The target is ribosome hibernation promoting factor from Bacteroidota: MNVKLNVRSVNFDADRKLINFIQERLNKLTHFFDRIIEADVYLKVDNNHEIENKTVEIRLMIPGNDLFAKKTAKNFEAATDEVTEALRRQAKKRKEKVWGVQ

Our starting nanobody, numbered sequentially along its chain, is: QVQLQESGGGLVQPGGSLRLSCAASGFTFEDYAMSWVRQAPGEGREWVSDIWPYRETTFYADSVKGRFTIARDNVKNTLYLLMDSLKSDDTAVYYCARMIVQGGTVQGLNADHWGQGTQVTVSS

Predicted structure:
């Protein structure tokens, strides 16, 4: 099942392989959330001298509220992996809060 | 037929504020991502901000983040740009644009309809 994906890139054109990579990583998040309504993805490249200048921001829309993560890395694939891991950790924390009152 | 008409531009001093409006007609406004794009004299067009449909997620260029606010009124079919803390570098013609979405993706300044623009001039 594919998460509905909205992608915005401004200073560069994201190729199909990158968009597919992001899609596949977000689809894996369906294992950790009961329902994902959609995801908004913002891709940015900074033209400064930073080694890590590729930023991925994801707003994940789930029932009740939105979750957000933002990571910067040397490439978009690495930043995507960091963002999806951050979102996965938010899912785990949310489930522990619901099930484990302690 | 799609029509976009900007208004609210003018002359303002540094540090001042303006609210731009864009009246939309000829399409189902609430279903489209909308943008503000500006062009200073002798420059290319510079993306300023997006607002997307449904959840109305907003995105801003680094140059305006924290100073500008994009908003939409889907009842009045109107797009807004609230500009605070204006600087001389904000002087430009501001365009309202309807964005093209391809497979859920918007890249660059990929718009299919543009307004005529409204002039914003920031000078002492």

Every structure and outcome here is computed, so changes in binding are predictions rather than measurements.

## W52Y

We begin in the binder's CDR2 with W52Y, which ranks worse than the starting design. The tryptophan lies against N6, V7 and R8 on a target strand. With tyrosine, the binder cannot be placed reliably, so we can only suspect that the smaller ring covers this strand less well.

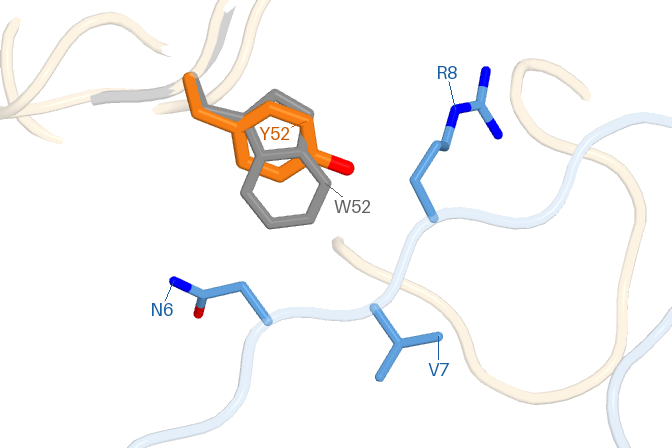
W52Y, laid onto the earlier pose beside target N6, V7 and R8, with the old side chain gray, the new one orange and target residues blue. Dashes in these pictures mark polar contacts in a single prediction; only those that persist from model to model count as bonds in the text.

## W52N

At the same position, W52N also comes out behind in the prediction. Again the pose is uncertain. A small polar amide probably cannot replace the broad surface that tryptophan offers target N6, V7 and R8.

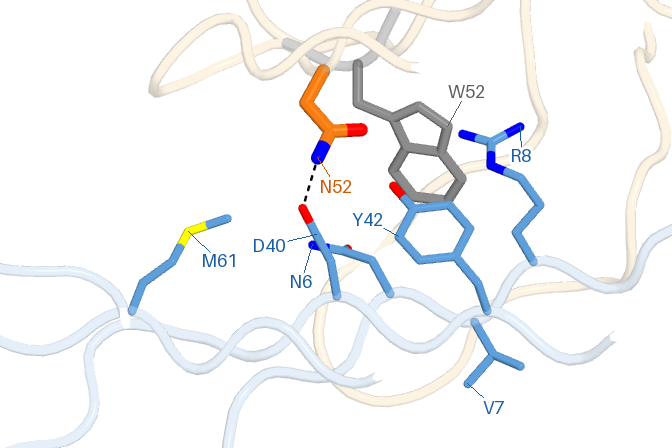
W52N with target N6, V7, R8, D40, Y42 and M61.

## E56R

E56R reverses a charge in CDR2 and ranks better, becoming the current lead. Neither side chain makes a lasting target contact at this stage, although binder Q107 now rests against target A14. A positive charge may suit the acidic residues on this face of the target, but the contacts don't establish that.

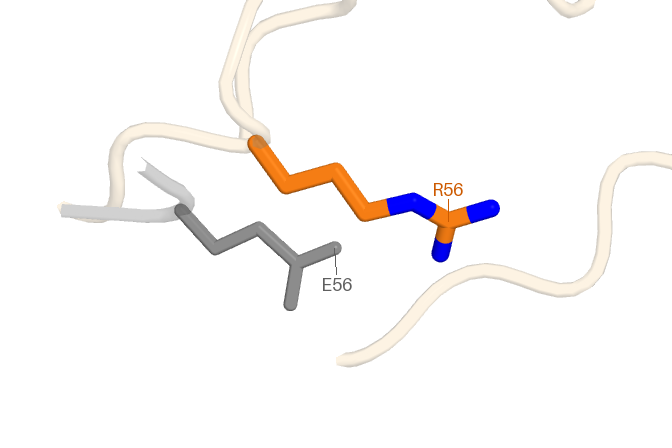
E56R, with no target residue close enough to draw.

## D50S+R55K

Now take a pair of CDR2 mutations, D50S+R55K, which ranks far worse. In the current lead, binder D50 forms a salt bridge with target R8, and binder R55 with target E38. The variant has no dependable pose. Serine removes a charge whereas lysine keeps one, making D50S the likelier cause, though this design cannot separate them.

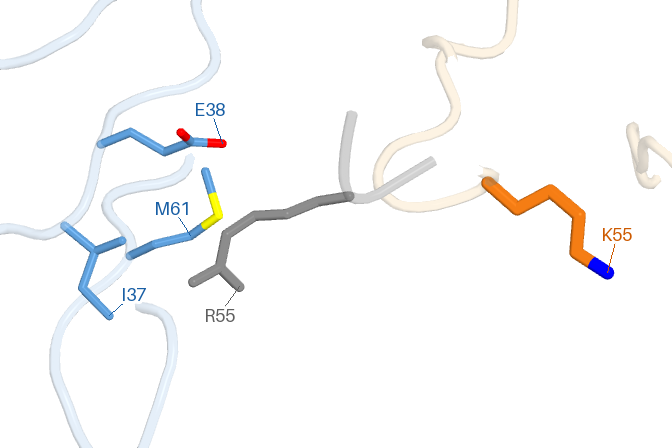
R55K, laid onto the earlier pose, with target I37, E38 and M61.

## T105V

Over in CDR3, T105V is computed to be favorable, and we carry it forward. Threonine touches target V7; valine keeps that contact and adds I19, on a target helix. Exchanging a hydroxyl for a methyl preserves the shape while making it nonpolar, which plausibly suits these hydrophobic neighbors.

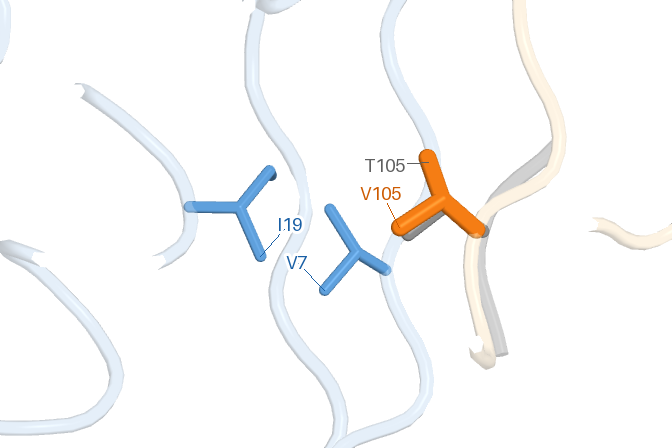
T105V beside target V7 and I19.

## D50I+V105I

The combination D50I+V105I comes out far behind the current lead. It removes the CDR2 charge that pairs with target R8 and enlarges the CDR3 side chain facing target V7 and I19. Either could contribute, and the modelled complex is too uncertain to show what replaces those contacts.

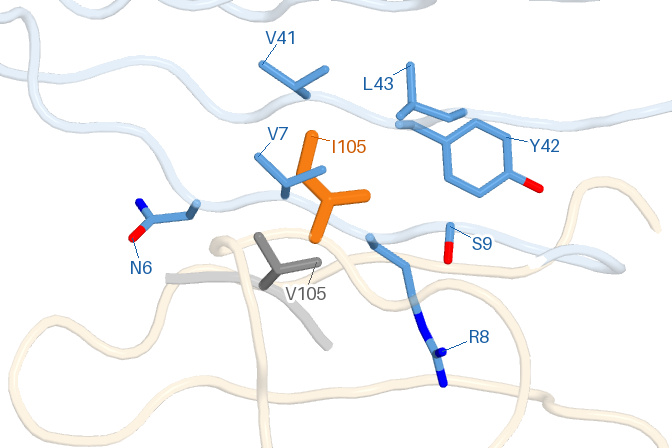
V105I, laid onto the earlier pose, with target N6 to S9 and V41 to L43.

## E30S

In CDR1, E30S ranks better and joins the current lead. Neither glutamate nor serine engages the target consistently, so the contacts offer no explanation. Notice that, like E56R, it makes the binder less negative, which might help at a distance.

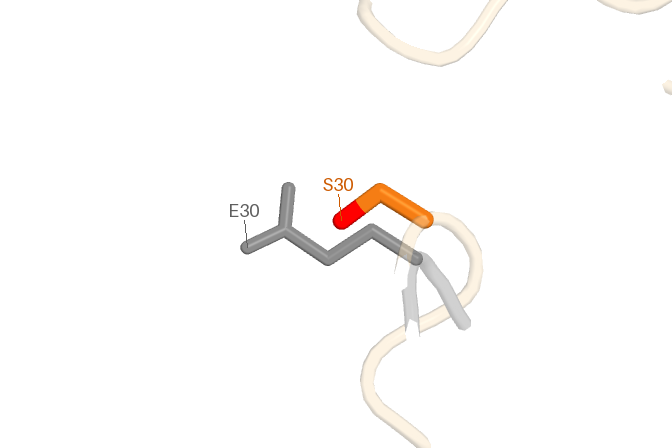
E30S, with no target residue near enough to show.

## D50E

What if binder position 50 keeps its charge but grows by one carbon? D50E ranks far worse. Glutamate still forms the salt bridge with target R8, but binder F59 loses its contacts with target D40 and V41. Charge alone seems insufficient: the longer side chain probably disturbs the packing around it.

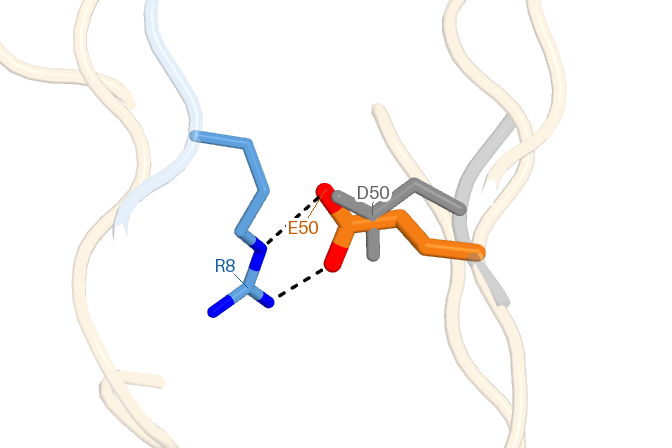
D50E next to target R8.

## W52L

Elsewhere in CDR2, W52L is computed to be strongly unfavorable. The current lead's tryptophan covers target N6 and V7, while leucine reaches only N6. Binder F59 picks up V7, but binder Q107 loses its hydrogen bond to target S9. Taken with tyrosine and asparagine, this suggests that tryptophan's large, flat shape matters here.

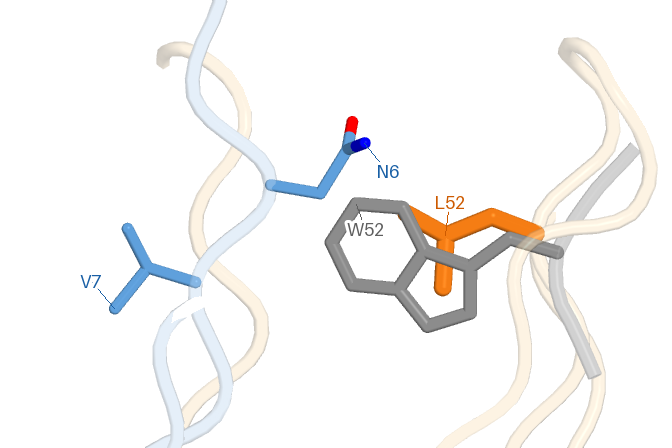
W52L alongside target N6 and V7.

## G108E

G108E gives a CDR3 glycine an acidic side chain, and the design ranks worse. Glycine's backbone hydrogen-bonds to target R8 and to the backbone of S9. Glutamate keeps the R8 bond and reaches the target backbone at N11 and F12, but gives up S9 and sits near the negative target D13. Lost backbone pairing and repulsion likely outweigh the new bonds.

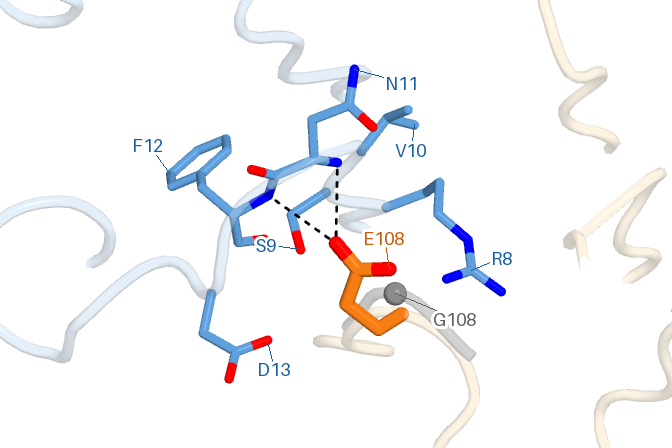
G108E with target residues R8 through D13.

## A33V+Y54A

A33V+Y54A, spanning CDR1 and CDR2, comes out ahead, and both mutations enter the current lead. Neither position holds a steady target contact before or after. Nearby, binder R56 settles against target M61 and binder T57 gains a hydrogen bond to target E38, while binder R55 loses its salt bridge to E38. CDR2 may be sitting more comfortably, but we cannot credit either mutation alone.

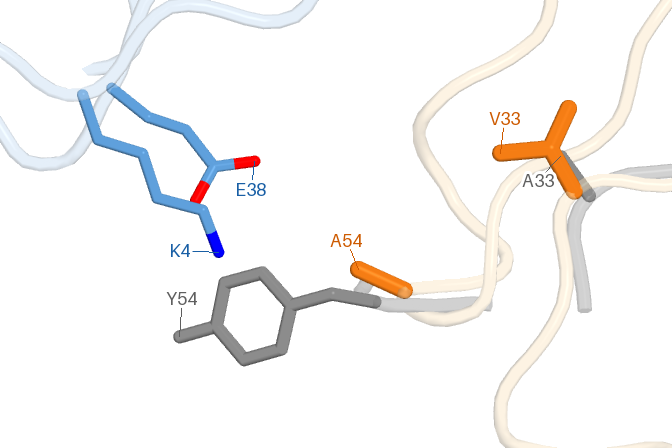
A33V+Y54A, shown with target K4 and E38.

## M99E

At the base of CDR3, M99E is computed to be unfavorable. Methionine only grazes target R8, whereas glutamate forms a salt bridge with it; meanwhile, binder T57 loses its hydrogen bond to target E38. Since R8 already pairs with binder D50, another acid may not repay the cost of shedding its water.

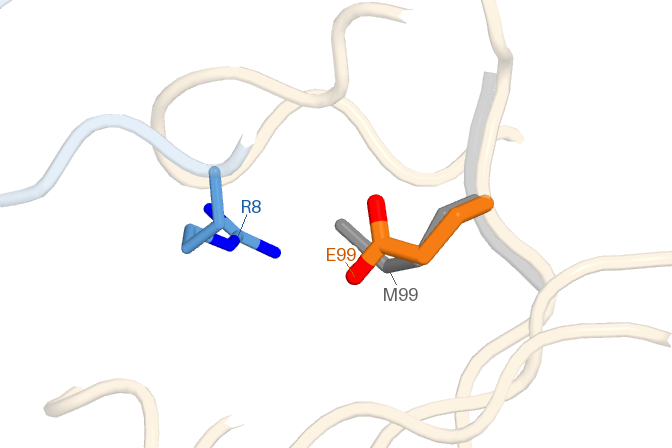
M99E beside target R8.

## F59W

F59W enlarges a CDR2 aromatic ring and ranks worse. Phenylalanine nestles among target R8, D40, V41 and Y42, and tryptophan trades V41 for E57. Binder R56 also leaves target M61, and binder T57 loses target N6 and E38. Despite some new contacts elsewhere, the bigger ring appears to unsettle its neighbors.

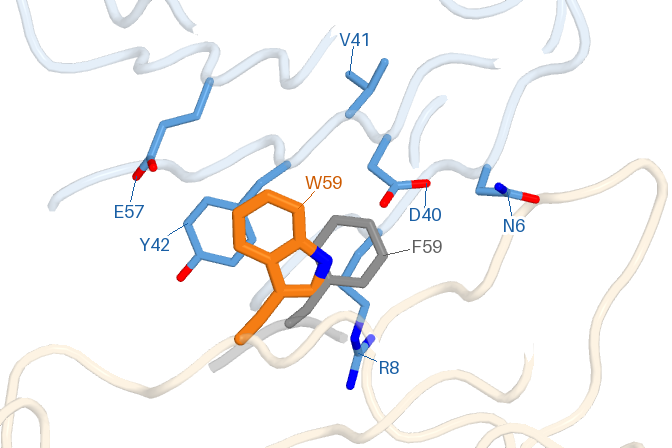
F59W among target N6, R8, D40, V41, Y42 and E57.

## W52M+G104N

With W52M+G104N, in CDR2 and CDR3, the design falls far behind in the prediction. Methionine abandons target N6 and V7 and merely brushes R8 and D40. Asparagine keeps glycine's backbone bond to target V7 and adds packing and a hydrogen bond at target L5. The earlier designs point toward the missing tryptophan as the cause, but G104N is never tested alone.

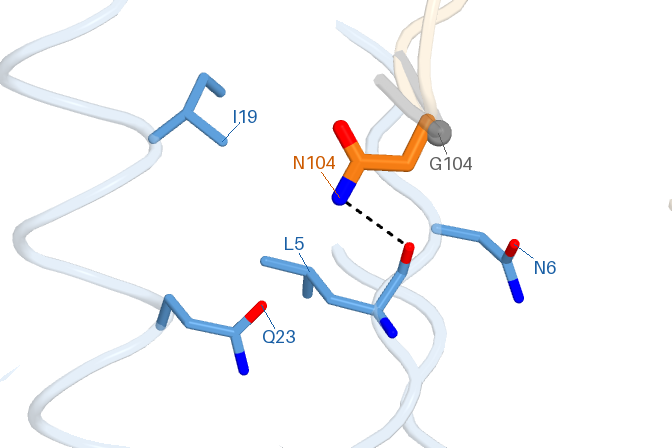
G104N with target L5, N6, I19 and Q23.

## T57R

The CDR2 mutation T57R ranks far worse than the current lead. Threonine fits against target N6 and D40 and hydrogen-bonds to E38 and D40. Arginine instead makes a salt bridge with target E38 and contacts M61, which binder R56 no longer touches. A long, charged side chain seems a poor substitute for that compact polar network.

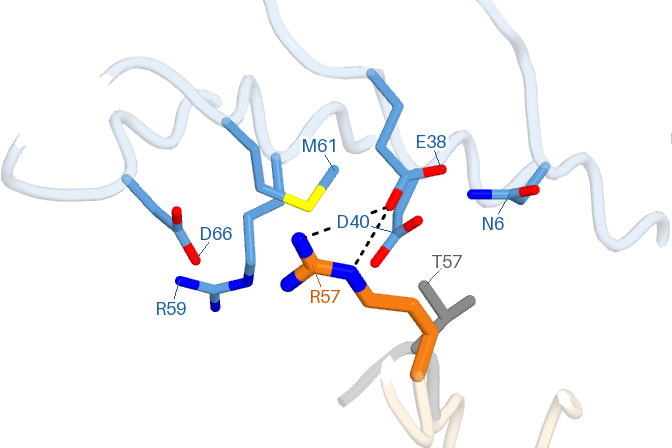
T57R amid target N6, E38, D40, R59, M61 and D66.

## V105Y

Back in CDR3, V105Y comes out behind. Tyrosine retains valine's contacts with target V7 and I19 and adds a hydrogen bond to target R16, but binder Q107 loses its bond to target S9. Perhaps the bulky ring nudges the loop, which would make this a site for something small as well as nonpolar.

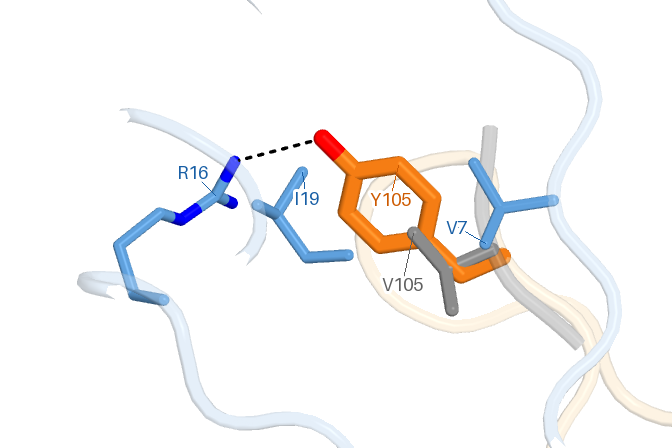
V105Y with target V7, R16 and I19.

## D50I

On its own, D50I is computed to be strongly unfavorable. The salt bridge from CDR2 to target R8 disappears, isoleucine finds no stable partner, and the binder shifts. Binder G104 loses its backbone bond to target V7, and binder V106 comes away from R8. We can infer that the aspartate helps hold the whole interface in position.

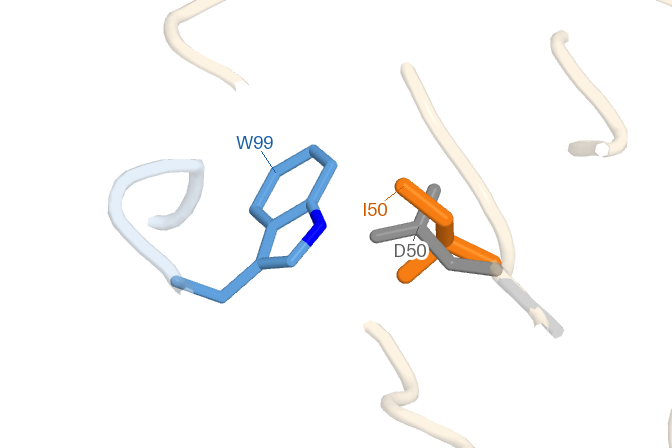
D50I, with the old binder laid onto the new pose and target W99 drawn.

## I100K

I100K puts a positive charge into CDR3 and ranks about the same, so the current lead stands. Neither isoleucine nor lysine stays in contact with the target, which may be why so different a side chain is tolerated.

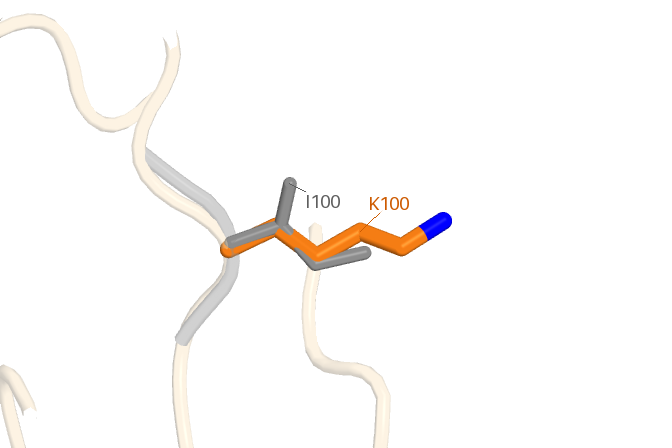
I100K, with no target residue within drawing range.

## What this target wants

The best design carries E30S+A33V+Y54A+E56R+T105V and ranks far better than the start, with a confidently predicted interface. Its sequence is: QVQLQESGGGLVQPGGSLRLSCAASGFTFSDYVMSWVRQAPGEGREWVSDIWPARRTTFYADSVKGRFTIARDNVKNTLYLLMDSLKSDDTAVYYCARMIVQGGVVQGLNADHWGQGTQVTVSS

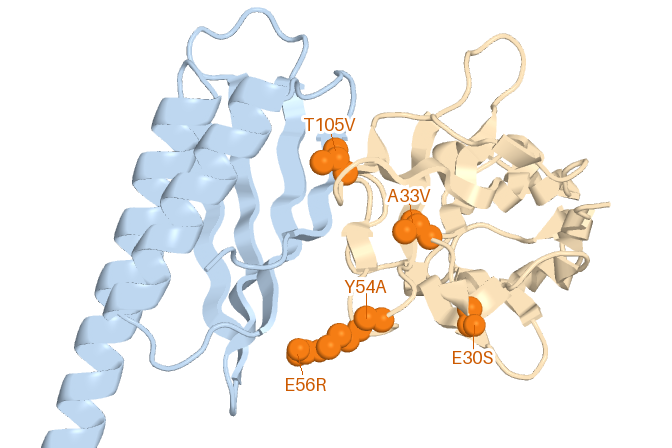
The whole final complex, with the target pale blue, the binder pale orange and side chains that differ from the start as orange spheres.

The predictions favor a binder organized around target R8 and its strand. Binder position 50 needs aspartate, apparently for both its charge and its short reach. Beside it, tryptophan at 52 covers target N6 and V7, threonine at 57 bonds to target E38 and D40, and phenylalanine at 59 fits against target R8, D40, V41 and Y42. In the framework, never varied here, W47 contacts target R8, V10 and Y42, while D62 and K65 form salt bridges with target K44 and E57.

In CDR3, the modelled interface rests on the backbones of G104, V106 and G108 pairing with target V7 and S9. Glycine is preferred to glutamate at binder position 108, and a small hydrophobic valine at 105 suits target V7 and I19.

Around the edges, the predictions favor replacing the binder's glutamates at 30 and 56, along with the pair A33V+Y54A. In the final model, binder R56 touches target M61 and forms a salt bridge with target D66, despite the positive target R59 nearby.

Finally, the predictions argue against replacing binder D50 or W52, enlarging the side chains at 57 or 59, putting a bulky ring at 105, or adding an acid at 99 or 108. Several such designs gain a salt bridge or hydrogen bond and still rank worse, so weigh each new contact against what it displaces.